# Minibinder mutations against an archaeal YhbY family RNA-binding protein

The target is a YhbY family RNA-binding protein from Archaea.

Target sequence: MPKKPAPAPLSHHQLEPALRIGKAGITEETIKKLTHILKKNKTVKVKFLASAIQDNKKQLAEQLADSTNTKIVHRVGFVVVLARKS

Starting minibinder: SNMSPEERREKLRRTRIKLIILLYKHKERLKGKHRKEIERLLGMVRKAKNARDLYKVARELRRFLRKAGFLSPDDARALEEIMRAFRELMQ

A model of the two together, with the target as the first chain:
Amino acid sequence: MPKKPAPAPLSHHQLEPALRIGKAGITEETIKKLTHILKKNKTVKVKFLASAIQDNKKQLAEQLADSTNTKIVHRVGFVVVLARKS
Amino acid sequence: SNMSPEERREKLRRTRIKLIILLYKHKERLKGKHRKEIERLLGMVRKAKNARDLYKVARELRRFLRKAGFLSPDDARALEEIMRAFRELMQ
Repeated sequence: MPKKPAPAPLSHHQLEPALRIGKAGITEETIKKLTHILKKNKTVKVKFLASAIQDNKKQLAEQLADSTNTKIVHRVGFVVVLARKS
Repeated sequence: SNMSPEERREKLRRTRIKLIILLYKHKERLKGKHRKEIERLLGMVRKAKNARDLYKVARELRRFLRKAGFLSPDDARALEEIMRAFRELMQ
């Protein structure tokens, strides 16, 4: 049975993206911040700013998921929701 | 010898991240069969369960880059640091 991706339950961090990724791209600092947020939340919403995207939104999302050891549960436009691999 | 379990988990996490960043650097840079080899190594990272598994990936990456002629001095230094860190975590 196919599973729809679902948005994470909303919290004050999930009403807005918890983190935005811009021109600097995915850095160790970015990953450290996301890892810290994921200790406290099952999911996290991340937005890629247009300045971060060159040709490969899917690849950037995959790198981010790999770096945080998470899975992508929702990806639309410039928004990615990552969830802990419970 | 006196690293707490929490410090060990954080070191493992940080070192794994450094390896992934290096793998994606080369994935973007390389094409064809060379890119496919990087993708294979990324698959091994995703399946890795411990520092020993990750050490093997870093060692294979270094060997691959060296044989293929893509191992810069900066990459060699980064991989040496990564491999040392994983080795310390292996006991």

Every structure and binding outcome described here is a computational prediction, not a measurement.

## The binder's first helix

The first variant combines I17A and Y24K in helix 1. The starting design has no reliable docked position, so neither Ile17 nor Tyr24 has a known partner. The pair is predicted to be deleterious. Docking remains uncertain, leaving no contacts to explain the result, and the starting design stays as the parent sequence, the best so far and the basis for the next variant.

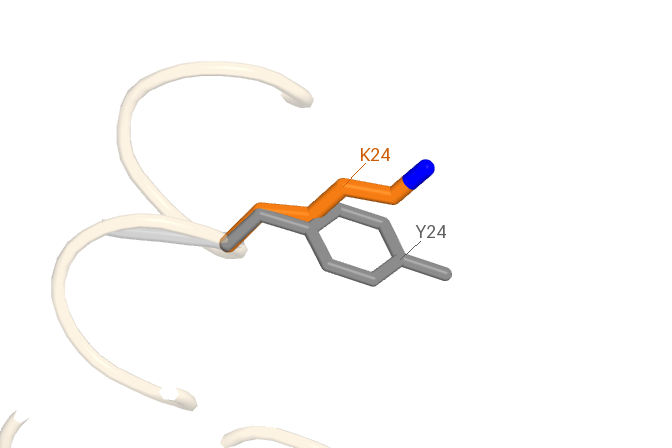
Y24K, with the old binder overlaid on the new pose and no target residue in range; close-ups show the old side chain in gray, the new one in orange and target residues in blue. In every panel, a dashed line is a polar contact in that particular model; only those that persist from model to model count as bonds in the text.

R14E reverses a charge on the same helix, where Arg14 likewise has no assignable partner. This mutation is predicted to be beneficial and is carried forward. Glu14 makes no consistent contact with the target, so the effect is probably indirect, perhaps easing repulsion within an arginine-rich stretch of the binder.

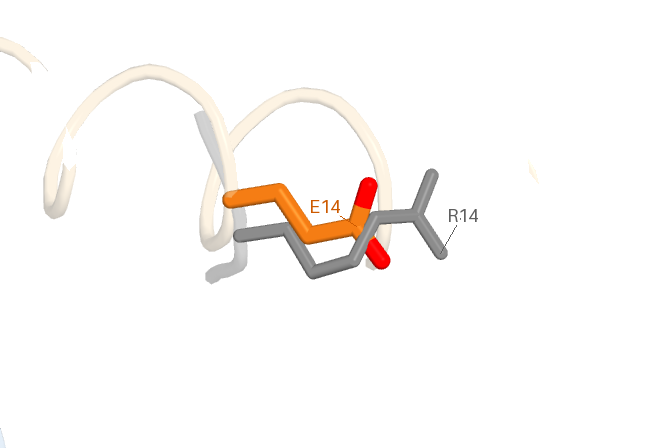
R14E, with no target residue near enough to be drawn.

Next come I17V and E28M. In the parent sequence, Ile17 rests against target Ile31, and binder Glu28 hydrogen-bonds to target Asn56. The variant is expected to be a much stronger binder, and both mutations are kept. Val17 retains the Ile31 contact and Met28 lies against target Gln59 and Leu60, while binder Tyr24 loses contact with Gln59. Removing a negative charge near the target's acidic Glu62 may help, but the two mutations cannot be credited separately.

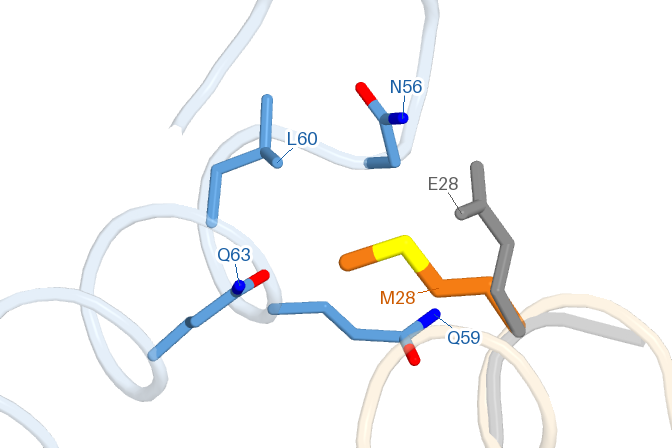
E28M with target Asn56, Gln59, Leu60 and Gln63.

## Around target Asp66 and Ile31

R13K and R46Y replace two binder arginines. Arg13 leans on target Thr35, while Arg46, in helix 2, lies against target Asp66 and forms a salt bridge with it. Together they are predicted to destabilize the complex severely, and both are dropped. The binder no longer docks reliably. Lysine preserves the charge at position 13 whereas tyrosine removes it at 46, making the salt bridge the likelier loss.

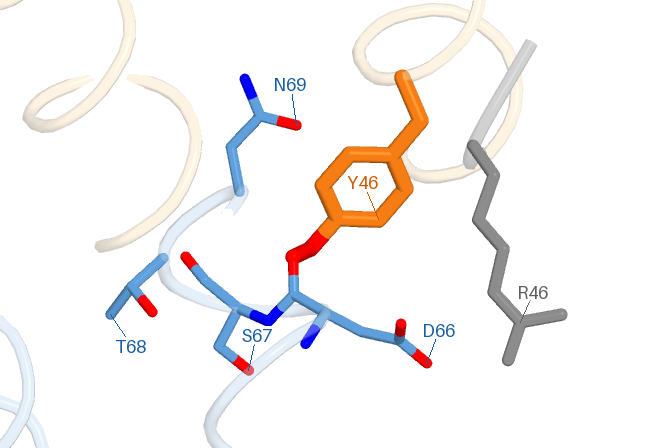
R46Y with target Asp66, Ser67, Thr68 and Asn69.

Another variant pairs R16Y with K27L. Binder Arg16 donates a hydrogen bond to the backbone of target Asp66, and Lys27 forms a salt bridge with target Glu62. The predicted effect is strongly deleterious, so the parent sequence stands. Tyr16 still bonds to that backbone, but Leu27 only grazes target Gln59 and the binder shifts position. Losing two positive charges beside an acidic surface is a plausible cause.

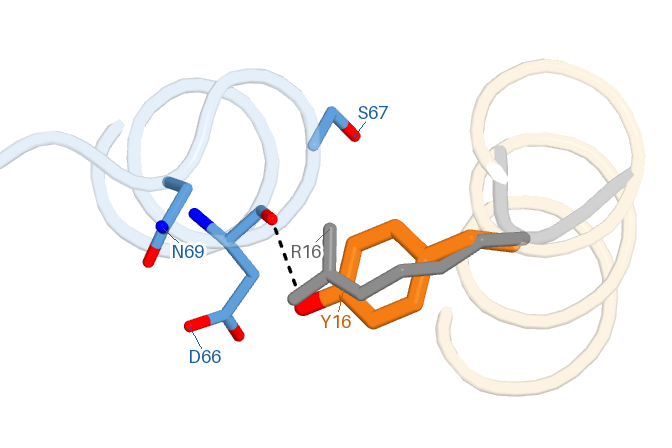
R16Y with target Asp66, Ser67 and Asn69.

R13S and R46Q put neutral polar side chains in place of the arginines that meet target Thr35 and Asp66. A far weaker binder is expected, and neither mutation is retained. No dependable docking is found. Glutamine can donate hydrogen bonds but cannot form a salt bridge, which may matter at position 46, although Ser13 could share the blame.

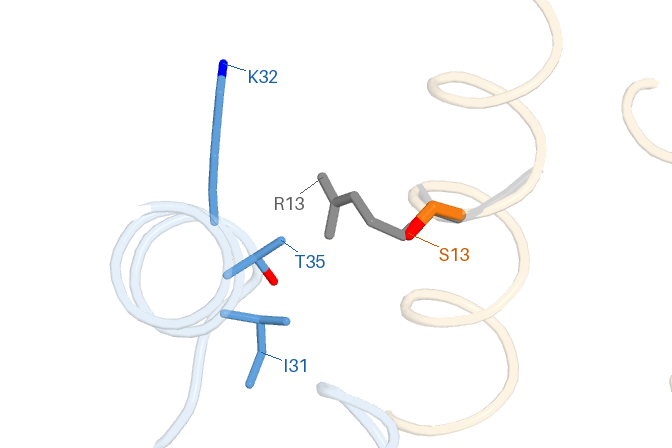
R13S, overlaid on the earlier design's pose, with target Ile31, Lys32 and Thr35.

V17R and L42I alter the valine that sits against target Ile31 and a helix 2 leucine that just brushes target Asp66. This combination is predicted to be highly destabilizing and is set aside. Arg17 keeps the Ile31 contact and adds a salt bridge to target Glu28, but binder Lys18 and Ile21 both lose their packing against that glutamate. Ile42 still only brushes Asp66. The long arginine may displace its neighbors, though an effect of Ile42 on the fold cannot be excluded.

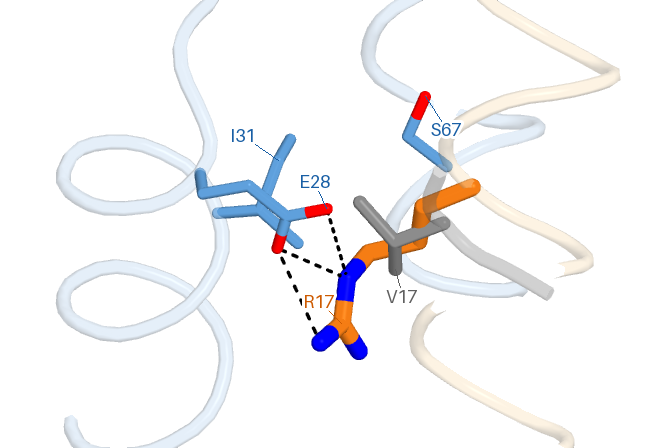
V17R with target Glu28, Ile31 and Ser67.

R46I changes only the binder arginine paired with target Asp66. It is predicted to be severely deleterious and is not adopted. The binder again lacks a reliable docked position. Replacing Arg46 is therefore enough to produce this behavior, most likely because a short hydrophobic side chain cannot pair with the carboxylate.

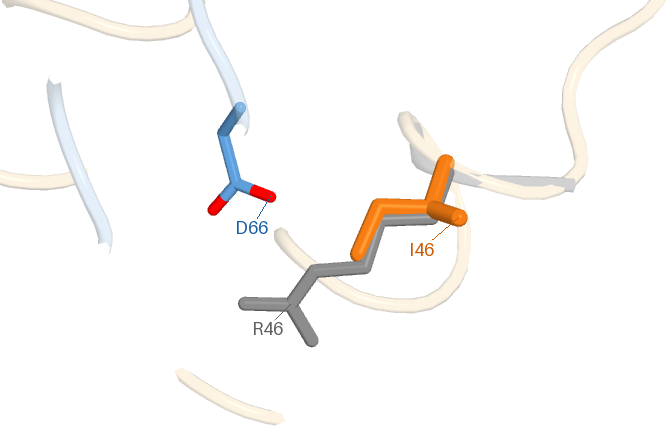
R46I, overlaid on the earlier design's pose, with target Asp66.

L42K introduces a positive charge at binder Leu42, which has only marginal contact with target Asp66. The variant is expected to be a much weaker binder, so leucine stays. Lys42 forms no salt bridge and is just as marginal. The contacts do not explain the loss; leucine may help hold the binder's helices together.

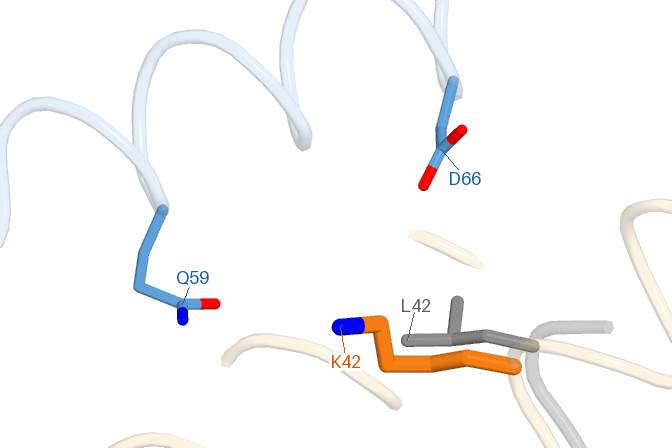
L42K with target Gln59 and Asp66.

## The patch from target Ile26 to Ile31

I21F enlarges binder Ile21, which rests on target Thr27 and Glu28. The mutation is predicted to stabilize the complex and joins the parent sequence. Phe21 keeps those contacts and also reaches target Ile26 and Ile31. Its ring appears to cover the nonpolar surface where the target's loop meets a helix more fully than isoleucine does.

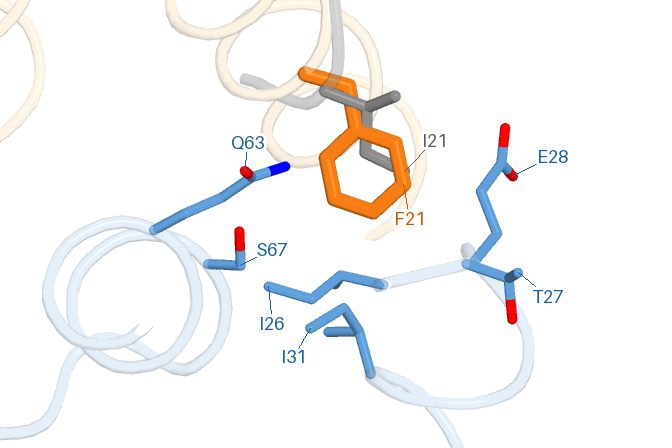
I21F with target Ile26, Thr27, Glu28, Ile31, Gln63 and Ser67.

V17F places a second ring one helical turn away, where Val17 touches target Ile31. The prediction is deleterious, and valine is retained. Phe17 spreads over target Ile26, Thr27, Glu28 and Ile31, and binder Glu10 gains a salt bridge to target Lys32. However, Phe21 loses Ile26 and Thr27, and binder Lys18 loses target Glu28. The two rings seem to compete for the same patch.

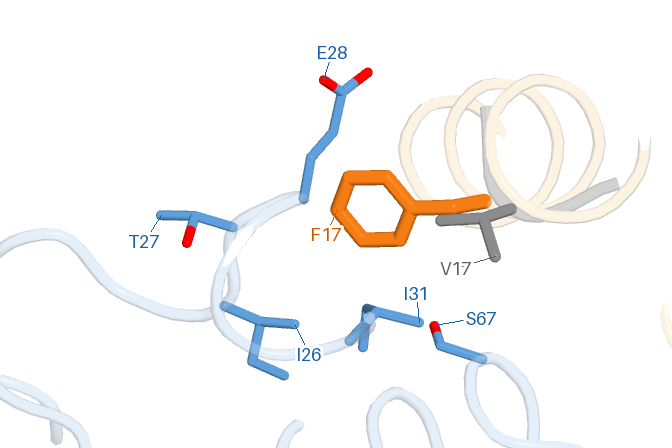
V17F with target Ile26, Thr27, Glu28, Ile31 and Ser67.

F21Y adds a hydroxyl to the ring that covers target Ile26, Thr27, Glu28 and Ile31. It is predicted to destabilize the complex greatly and is discarded. Tyr21 leaves the patch and merely skims target Gln63, while binder Lys18 loses target Glu28. The site probably has neither room nor a good hydrogen-bond partner for the hydroxyl.

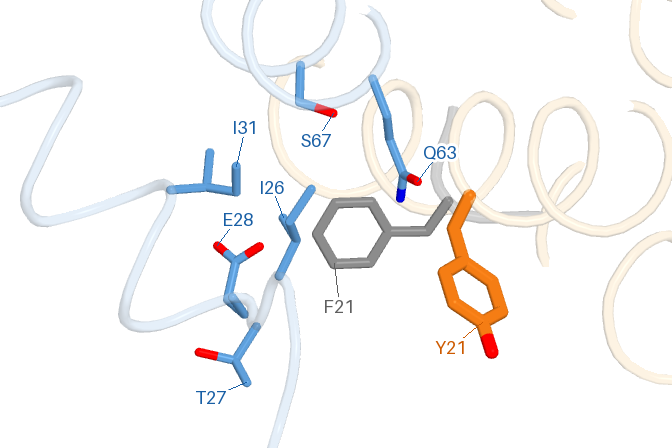
F21Y with target Ile26, Thr27, Glu28, Ile31, Gln63 and Ser67.

## The target helix from Gln59 to Ser67 and its neighbors

K27L and R46H change the binder residues that form salt bridges with target Glu62 and Asp66, respectively. The pair is predicted to be strongly deleterious and is not kept. Reliable docking disappears, as with every Arg46 replacement so far. Histidine is shorter than arginine and mostly uncharged at neutral pH, so it is probably a poor substitute; the share due to Leu27 is unknown.

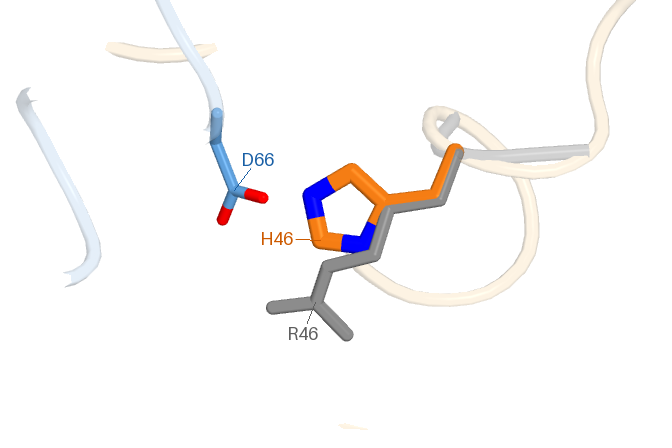
R46H, overlaid on the earlier design's pose, with target Asp66.

I20P puts proline inside helix 1, where Ile20 lies against target Asp66. A much weaker binder is expected, and isoleucine remains. Pro20 touches Asp66 and Ser67, binder Glu10 pairs with target Lys39, and binder Arg13 meets target Thr35 and Lys39. Yet Arg16 loses its hydrogen bond to the Asp66 backbone, Lys18 loses target Glu28, and Phe21 loses target Ile26. Proline lacks a backbone NH and likely distorts the helix that aligns these side chains.

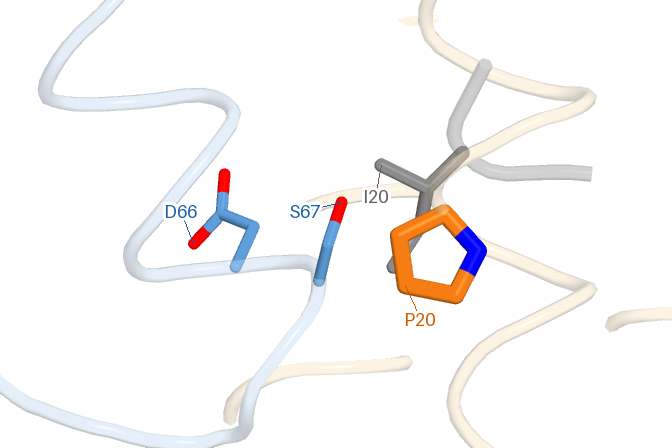
I20P with target Asp66 and Ser67.

R16S shortens the binder side chain that hydrogen-bonds to the backbone of target Asp66. The mutation is predicted to be highly deleterious, leaving the parent sequence unchanged. Ser16 has no lasting contact with the target and is presumably too short to reach. Since Tyr16 keeps the bond in an earlier variant that also fares much worse, charge may matter as well as length, though K27L clouds that comparison.

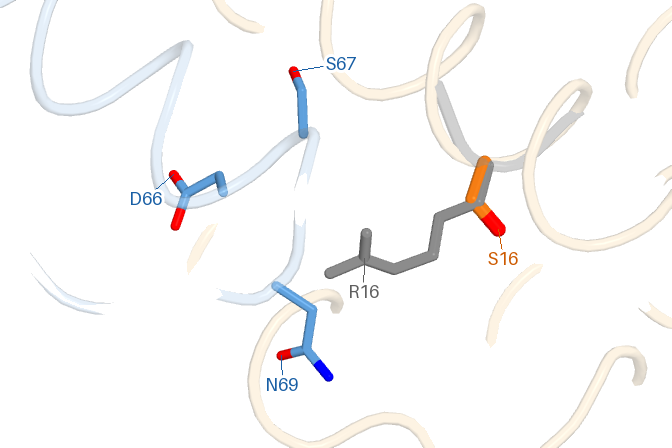
R16S with target Asp66, Ser67 and Asn69.

F21I and F86L together remove two binder rings: Phe21, on the patch from target Ile26 to Ile31, and Phe86 in helix 4, which has no regular target contact. They are predicted to destabilize the complex sharply, so both phenylalanines stay. Ile21 touches only target Thr27 and Glu28, binder Arg13 picks up target Thr35, and Leu86 makes no consistent contact. The loss exceeds the earlier gain from I21F, suggesting that Phe86 may also support the binder's fold.

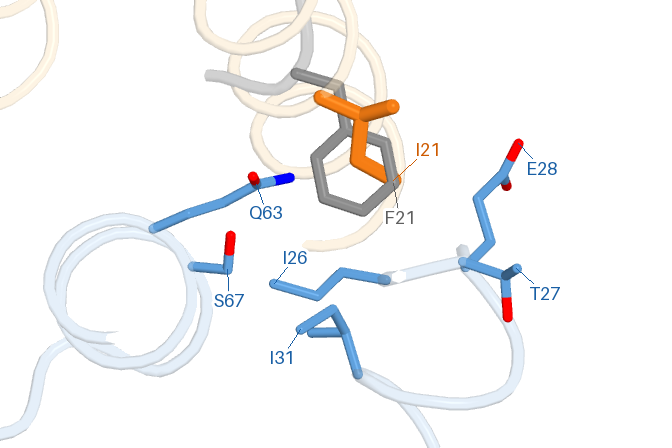
F21I with target Ile26, Thr27, Glu28, Ile31, Gln63 and Ser67.

M28S trims the binder methionine that lies against target Gln59 and Leu60. The change is predicted to be neutral, and the parent sequence keeps Met28. Ser28 hydrogen-bonds to Gln59, and binder Tyr24 regains its contact with that residue, which may offset the lost methionine packing.

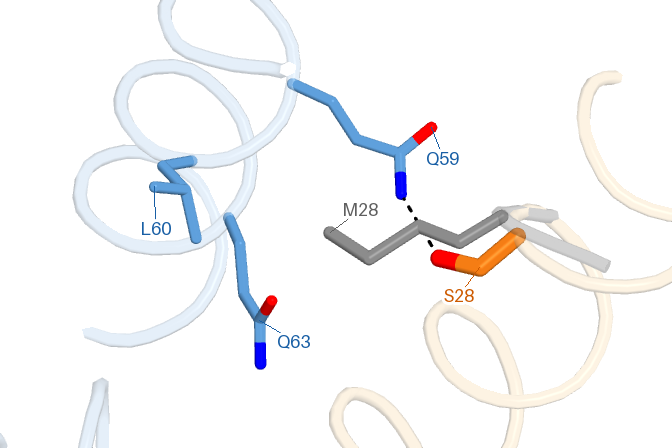
M28S with target Gln59, Leu60 and Gln63.

M28Q offers target Gln59 and Leu60 a polar side chain about as long as the methionine they contact. Predicted binding is essentially unchanged, and Met28 is again retained. Gln28 makes only glancing contact with Gln59, while binder Tyr24 meets Gln59 and Arg13 meets target Thr35. Methionine's packing thus seems dispensable, so the large gain from I17V with E28M more likely reflects the removal of glutamate, the valine, or both.

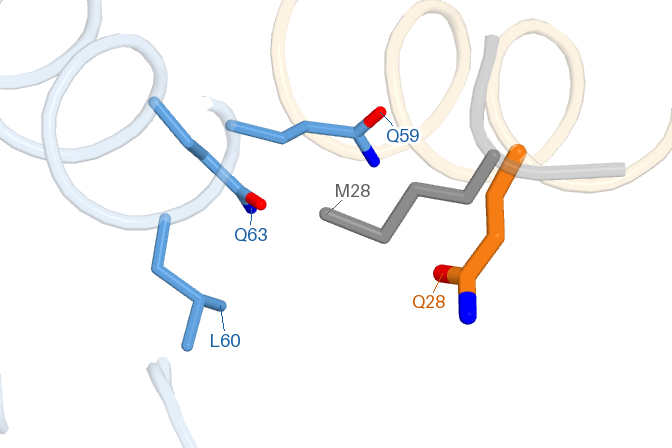
M28Q with target Gln59, Leu60 and Gln63.

## The complex as a whole

The best design carries R14E, I17V, I21F and E28M. It is expected to be a much stronger binder than the starting design, and its interface is predicted with confidence.

Final sequence: SNMSPEERREKLRETRVKLIFLLYKHKMRLKGKHRKEIERLLGMVRKAKNARDLYKVARELRRFLRKAGFLSPDDARALEEIMRAFRELMQ

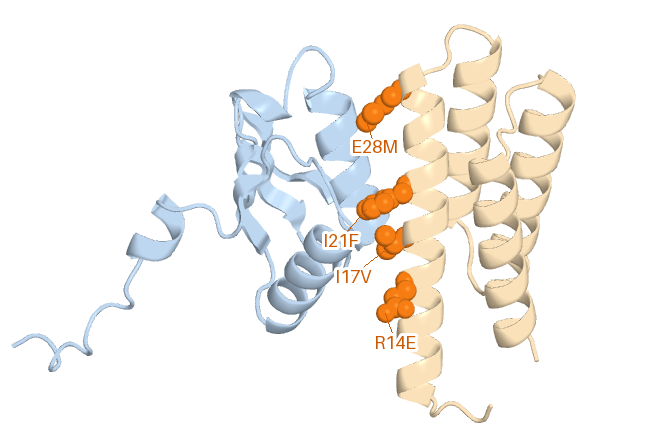
The whole final complex, with the target in pale blue, the binder in pale orange and side chains that differ from the start as orange spheres.

The predictions favor an intact helix 1 spanning a nonpolar patch and an acidic stretch of the target. On the patch, they favor phenylalanine at binder position 21, covering target Ile26, Thr27, Glu28 and Ile31, with compact Val17 against Ile31 and Lys18 against Glu28. Tyrosine at 21 and a bulky residue at 17 are best avoided.

At target Asp66, the predictions favor long, positively charged binder side chains: Arg46 for the salt bridge and Arg16 for the backbone hydrogen bond. Binder Ile20 and Tyr24 also lie against Asp66, with Tyr24 hydrogen-bonding to it and touching target Glu62 and Gln63, while Lys27 pairs with Glu62. Tyr24 and Lys27 look worth keeping, though neither is tested alone.

Binder position 28 accepts uncharged methionine, serine or glutamine, and position 14 favors glutamate over arginine despite making no steady contact. The predictions argue against proline at 20, lysine at 42, and new contacts gained at the expense of those made by Arg16, Lys18 and Phe21.